# Nanobody substitutions against an Immunity protein 30 domain

The binder covers a mostly helical surface on an Immunity protein 30 domain-containing protein from Paraburkholderia, where aliphatic side chains and tryptophans lie among threonines and charged residues. It is a nanobody (VHH) that meets this surface with all three CDR loops.

Target sequence: MENLQNFIIKLTKTEILKAAKEDAIADWGDDIPITILLANIGKKTADHFEKFPADERIYIFNIIESAMIASDIDLKTPVATGLLEALYLRASSDAVRLKEIEQQLGNASREYLVEWRRWSE

Starting binder: QVQLQESGGGLEQPGGSLRLSCATSGVISDIIEMGWYRQAPGKQRELVATFMRFDAKKYADFVEGRFTISRDNAKNTVYLQMNGLRPEDTAVYYCHAIVVDLAERTIIFYWGQGTQVTVSS

Structure prediction before any mutation:
Amino acid sequence: MENLQNFIIKLTKTEILKAAKEDAIADWGDDIPITILLANIGKKTADHFEKFPADERIYIFNIIESAMIASDIDLKTPVATGLLEALYLRASSDAVRLKEIEQQLGNASREYLVEWRRWSE
Amino acid sequence: QVQLQESGGGLEQPGGSLRLSCATSGVISDIIEMGWYRQAPGKQRELVATFMRFDAKKYADFVEGRFTISRDNAKNTVYLQMNGLRPEDTAVYYCHAIVVDLAERTIIFYWGQGTQVTVSS
């Protein structure tokens, strides 16, 4: 899965998400399911939202949006179901943080979460 | 709290068939993916097949079209139809599920206890 690997490489150029990946693998092992790895990255993106420099925040969310508009379903599916759902679930415990994260999300990412919330209610 | 219970394993001849079932119990609001891993003696656990959101399915390369994963949504049950069995398919087969836990605002991975499949002449 070349596009998925490249996606993860791009995100882990940021130190916070590099640590998130390393922590997830240390806890789970090298055979970590992709959905779980991306869910951990989503959770840490929410937890550390205020700690990212502004340019890294823009970079991270642009990479996520690029995956969501891509035609590669093997990239889009785990980003949507793992990363985005975990990001929302974690952020939803803090209304201010959730609103700020929703403002950073691109349109495709935001549309997915709206549909997911309606569908999973 | 979700529990997974596998059934359908057993002894079979090369070329034979088995159908594995994995039933869920407990409170289930939303299943991201559900499927099967296997572990042969002395080997690492490996993905066999998974059923994901939007009826997406993924198979390991070694399946080579011999296995089919399916789901009964009414029963929250996933099946693995295993045809053309080979001695190298001998392993413990583990059901897994990745679910949204709305109460805990997180994504949780569950394993079953495993069912033995043995293929020998």

Numbering is sequential along each chain and follows no antibody scheme. The structures and binding effects described here are computational predictions, with no experimental measurements behind them. Each variant is compared with its parent sequence, the best design up to that point.

## 1. Met52 to Lys

For Met52 to Lys in CDR2, the model expects binding to fall sharply. The methionine only grazes target Thr77, yet with lysine the binder cannot be placed reliably. So light a contact does not explain the loss, though a charge may be hard to accommodate here.

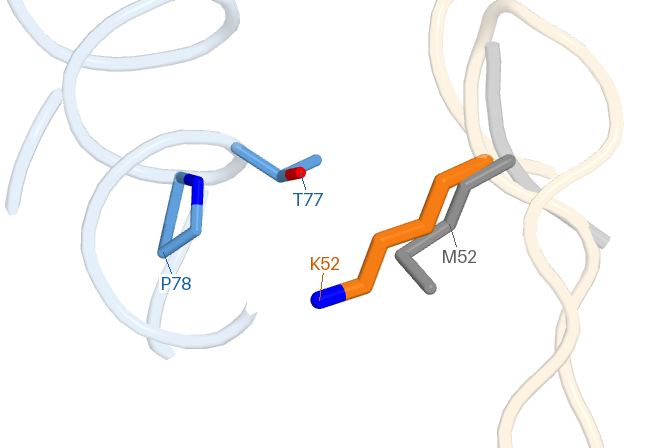
Met52 (gray) to Lys (orange), overlaid on the parent's pose, with target Thr77 and Pro78 in blue. Throughout, dashed lines are the polar contacts of just the one model drawn; some don't hold up in repeat predictions, and the text doesn't count them.

## 2. Arg53 to Lys

The Arg53 to Lys variant is predicted to perform on par with the parent sequence, which is retained. In CDR2, arginine packs against target Thr81 and Trp119 and forms a salt bridge with Glu85. Lysine gives up Trp119 but keeps the other two, suggesting that the positive charge matters more than the exact shape.

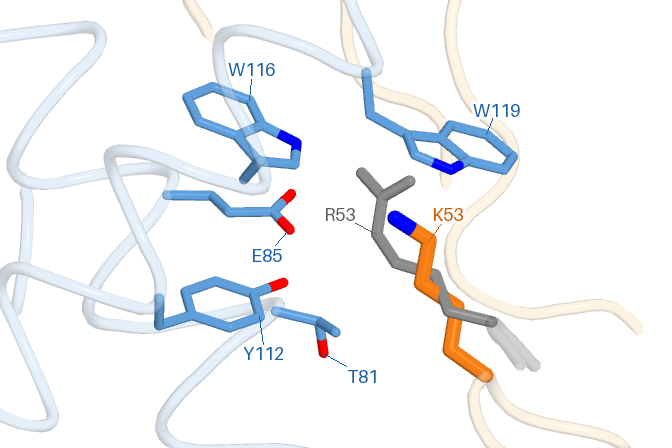
Arg53 to Lys, with target Thr81, Glu85 and Trp119.

## 3. Thr106 to Glu

If Thr106 to Glu is tested, it is expected to come out ahead of the parent sequence. This CDR3 threonine only brushes target Leu89, whereas glutamate forms salt bridges with target Lys43 and Arg90. Pairing with these basic residues apparently outweighs the loss of binder Ile107's contact with Leu89. Glu106 is carried forward.

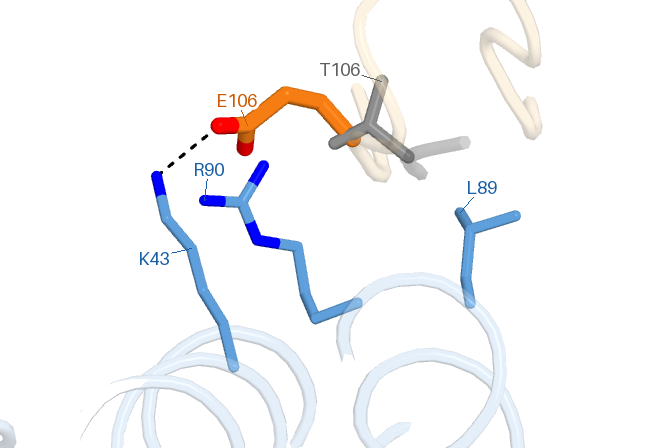
Thr106 to Glu, with target Lys43, Leu89 and Arg90.

## 4. Arg53 to Thr

Arg53 to Thr is predicted to make a weaker binder than the parent sequence. The short, neutral threonine still touches target Thr81 but loses the Glu85 salt bridge and the packing against Trp116 and Trp119. Since lysine is tolerated, the position probably needs both reach and positive charge.

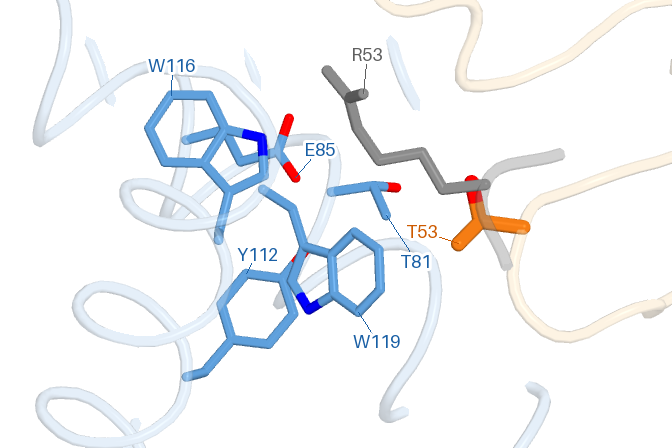
Arg53 to Thr, with target Thr81, Glu85, Trp116 and Trp119.

## 5. Phe54 to Trp

Phe54 to Trp in CDR2 produces modelled binding about equivalent to the parent's. Both rings rest against target Tyr112, and the larger indole finds no additional partner. The parent sequence keeps its phenylalanine.

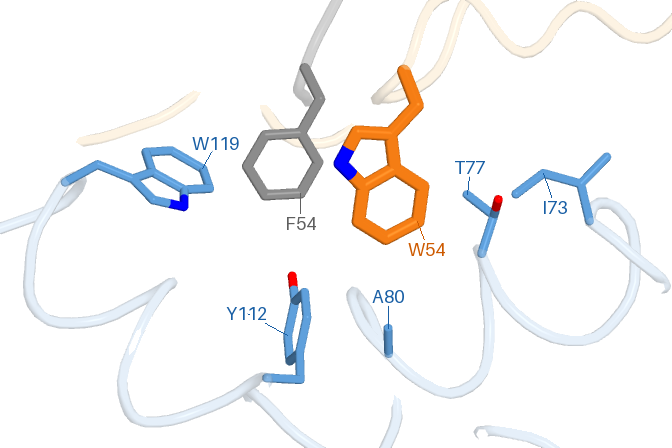
Phe54 to Trp, with target Ile73, Thr77, Tyr112 and Trp119.

## 6. Ile98 to Ser

The predicted effect of Ile98 to Ser on affinity is strongly detrimental. In CDR3, isoleucine lies against target Thr35 and Ile36, and with serine no dependable binding mode emerges. A small polar side chain likely leaves this nonpolar contact unfilled.

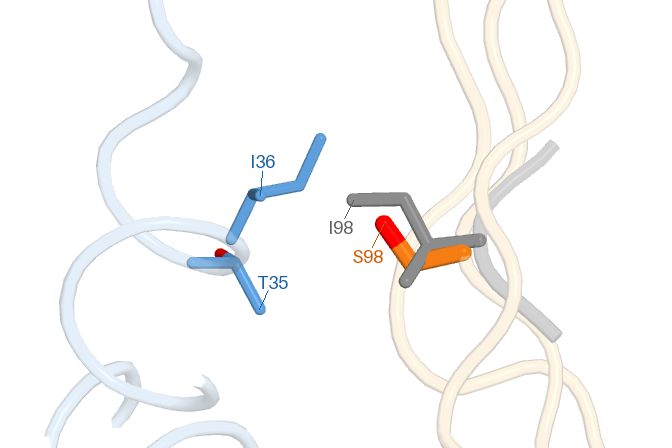
Ile98 to Ser, with target Thr35 and Ile36.

## 7. Ile32 to Leu, Arg53 to Tyr and Arg105 to Gln

For Ile32 to Leu, Arg53 to Tyr and Arg105 to Gln together, the model expects binding to fall steeply. In the parent, CDR1 Ile32 meets target Thr81 and Arg53 pairs with Glu85. CDR3 Arg105 hydrogen-bonds to target Ser92 and the Leu89 backbone.

The variant docks differently, with Leu32 on target Asn62, Tyr53 on target Lys10 and Ile63, and Gln105 skimming target Pro53, Asp55 and Glu56. No single substitution can be blamed.

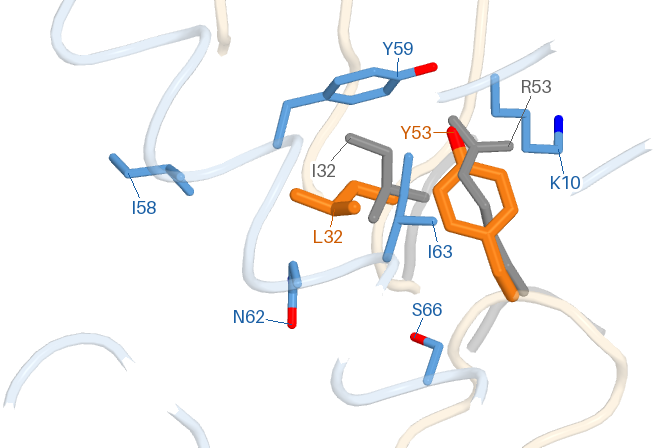
Arg53 to Tyr and Ile32 to Leu, with the parent overlaid on the new pose beside target Lys10, Asn62 and Ile63.

## 8. Phe54 to Tyr, Asp101 to Phe and Arg105 to Gln

The variant with Phe54 to Tyr, Asp101 to Phe and Arg105 to Gln is predicted to perform far worse than the parent sequence. Beforehand, Phe54 touches target Tyr112, Asp101 in CDR3 has no consistent partner, and Arg105 engages target Leu89, Ser92 and Ser93. Afterwards, the binder's placement is uncertain. Arg105 to Gln is shared with variant 7, which makes it a suspect without isolating it.

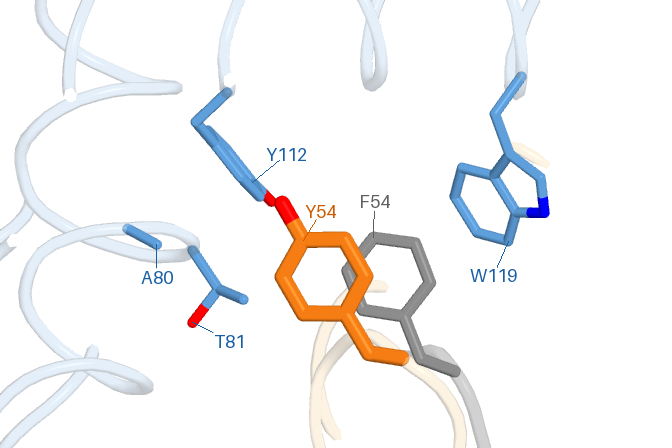
Phe54 to Tyr, overlaid on the parent's pose, with target Thr81, Tyr112 and Trp119.

## 9. Phe54 to Val, Leu102 to Arg and Ile108 to Val

Tested together, Phe54 to Val, Leu102 to Arg and Ile108 to Val are expected to come out ahead of the parent sequence. In CDR3, Leu102 scarcely reaches target Leu89, but arginine lies along target Trp116, hydrogen-bonds to Ser120 and forms a salt bridge with Glu121. Val54 gives up target Tyr112, binder Arg53 loses target Thr81, and position 108 makes no lasting contact before or after. Arg102 is the plausible source of the gain, although this variant cannot separate the three. All are carried forward.

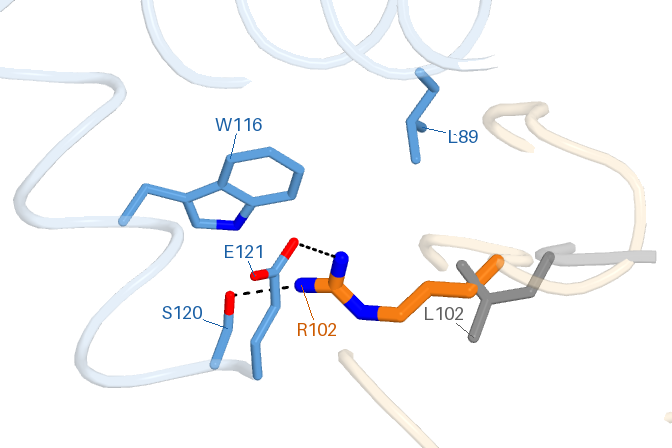
Leu102 to Arg, with target Leu89, Trp116, Ser120 and Glu121.

## 10. Glu106 to Tyr

Glu106 to Tyr is predicted to make a much weaker binder than the parent sequence. In this parent's model, glutamate only lightly touches target Lys43, Leu89 and Arg90. Tyrosine packs against Ala39, Lys43, Ala86 and Arg90 and hydrogen-bonds to the Asn40 backbone, while binder Val100 loses target Trp116. The contacts do not readily explain the drop, but a negative charge beside these basic residues may be worth more than added packing.

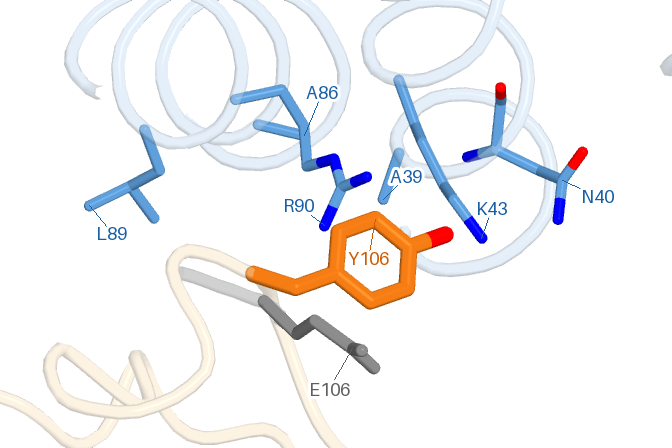
Glu106 to Tyr, with target Ala39, Asn40, Lys43, Ala86 and Arg90.

## 11. Arg53 to Lys, Ile98 to Leu and Phe109 to His

Combining Arg53 to Lys, Ile98 to Leu and Phe109 to His produces far looser modelled binding. In the parent, Arg53 pairs with target Glu85, while Ile98 and Phe109 in CDR3 together cover target Trp28, Pro33, Thr35 and Ile36. The variant yields no trustworthy complex. Lys53 alone is tolerated in variant 2, so suspicion falls on one or both changes at this largely hydrophobic patch.

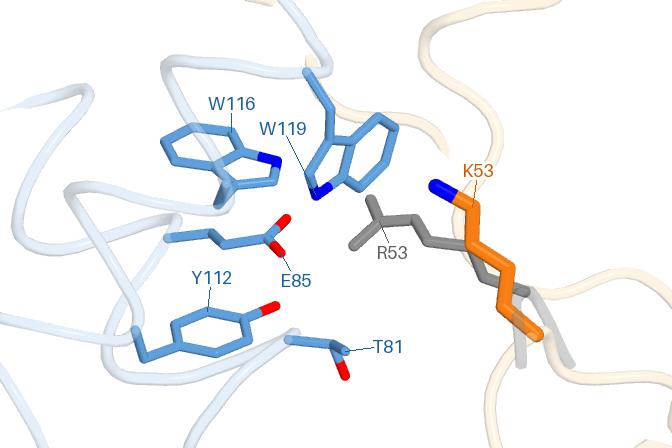
Arg53 to Lys, overlaid on the parent's pose, with target Thr81, Glu85 and Trp119.

## 12. Glu33 to Tyr

The computed effect of Glu33 to Tyr on affinity is severely detrimental. This CDR1 glutamate hydrogen-bonds to target Thr35, and with tyrosine the model cannot settle on a binding mode. The bulky ring may both break that bond and crowd the interface.

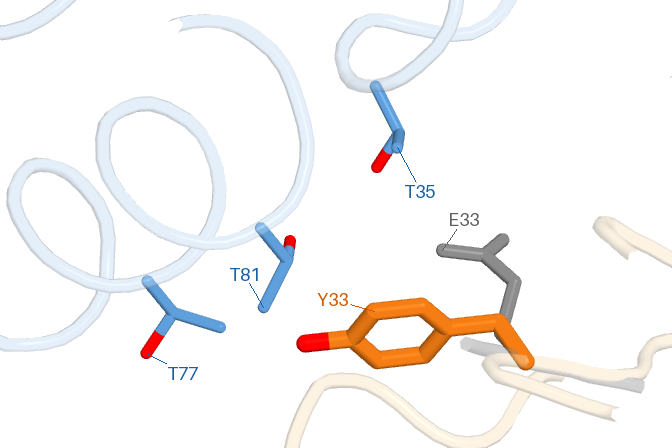
Glu33 to Tyr, overlaid on the parent's pose, with target Thr35, Thr77 and Thr81.

## 13. Arg102 to Tyr

For Arg102 to Tyr, the model expects binding to fall. Tyrosine keeps the contact with target Trp116 and the hydrogen bond to Ser120, and it adds packing against Leu89. It loses the Glu121 salt bridge, which suggests that charge is an important part of arginine's contribution.

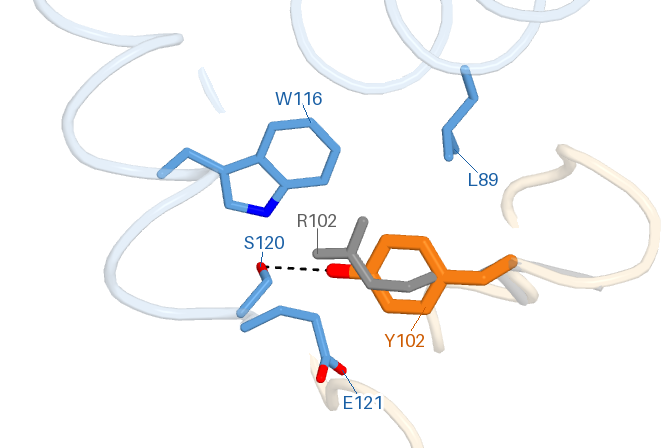
Arg102 to Tyr, with target Leu89, Trp116, Ser120 and Glu121.

## 14. Ala56 to Leu

The Ala56 to Leu variant is predicted to perform better than the parent sequence. Alanine in CDR2 makes no consistent contact, whereas leucine reaches target Ile73 and Thr77, probably burying more nonpolar surface. Elsewhere, binder Ser29 gains contact with target Trp119 and Ser120, and Arg102 adds a hydrogen bond to the Ser120 backbone. Leu56 is carried forward.

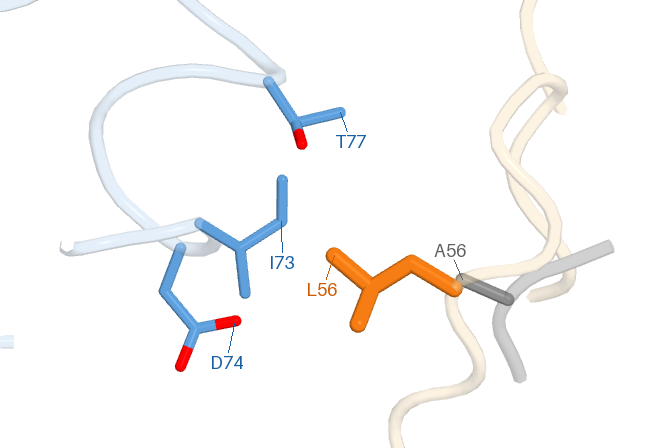
Ala56 to Leu, with target Ile73, Asp74 and Thr77.

## 15. Phe109 to Ile

If Phe109 to Ile is tested, it is expected to come out behind the parent sequence. Isoleucine retains target Trp28 and Ile36 but misses Pro33, and binder Arg102 and Arg105 lose their hydrogen bonds to the target backbone. The broad ring seems to cover this patch better and may help seat the rest of CDR3.

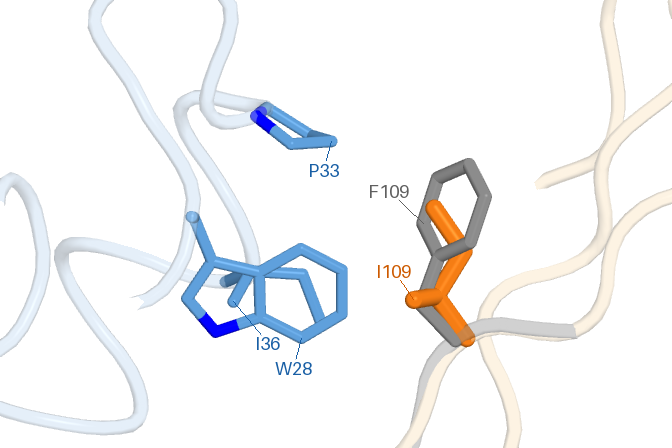
Phe109 to Ile, with target Trp28, Pro33 and Ile36.

## 16. Lys58 to Tyr

Lys58 to Tyr is predicted to make a weaker binder than the parent sequence. The CDR2 lysine makes glancing contact with target Asp74, and tyrosine finds no regular partner. The contacts say little, but a loose electrostatic attraction may be lost.

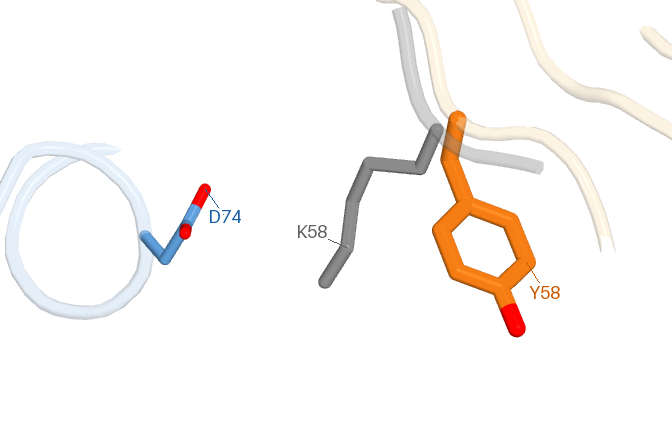
Lys58 to Tyr, with target Asp74.

## 17. Ile32 to Gly

Ile32 to Gly produces much looser modelled binding than the parent sequence. Removing the side chain ends its packing against target Thr81. Binder Ser29 also loses target Trp119 and Ser120, and Val54 loses a contact it has in this parent with Thr77, although Ile107 regains Leu89. Glycine probably leaves a cavity and makes CDR1 more flexible.

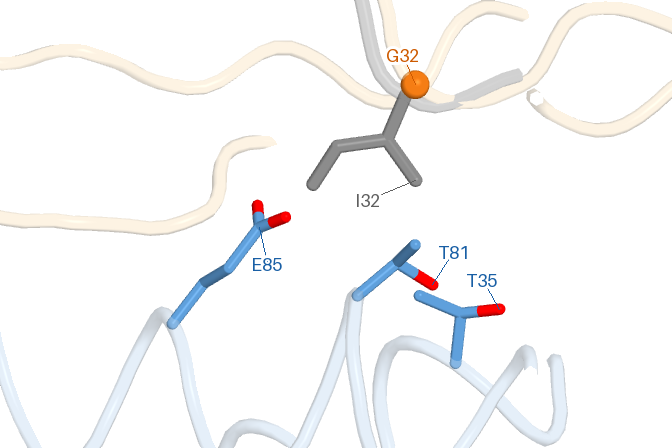
Ile32 to Gly, with target Thr35, Thr81 and Glu85.

## The resulting design

The best design is variant 14, which is predicted to bind far better than the starting nanobody. It carries Phe54 to Val, Ala56 to Leu, Leu102 to Arg, Thr106 to Glu and Ile108 to Val.

Final binder: QVQLQESGGGLEQPGGSLRLSCATSGVISDIIEMGWYRQAPGKQRELVATFMRVDLKKYADFVEGRFTISRDNAKNTVYLQMNGLRPEDTAVYYCHAIVVDRAEREIVFYWGQGTQVTVSS

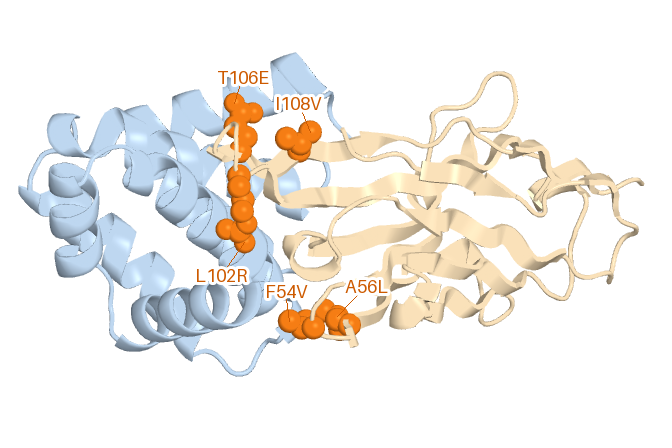
The final complex, with the target in pale blue, the binder in pale orange and side chains that differ from the start as orange spheres.

## What this target wants from a binder

The predictions favor well-fitted hydrophobic side chains: binder Ile98 and Phe109 over target Trp28, Pro33, Thr35 and Ile36, Ile32 against target Thr81, and Leu56 against target Ile73 and Thr77. Position 54 is more permissive, accepting tryptophan and, in combination with other changes, valine.

They also favor complementary charges. These are a long basic residue at binder position 53 for target Glu85, Arg102 for target Glu121, Glu106 near target Lys43 and Arg90, and possibly Lys58 near target Asp74. Binder Glu33, with its hydrogen bond to target Thr35, and Met52 appear worth keeping. Binder Val100, Arg105 and Ile107 also line the modelled interface, though none is changed on its own.

The predictions argue against shrinking the hydrophobic side chains at 32, 98 and 109, putting lysine at 52, or trading the interface's charged residues for tyrosine, even where the ring adds contacts.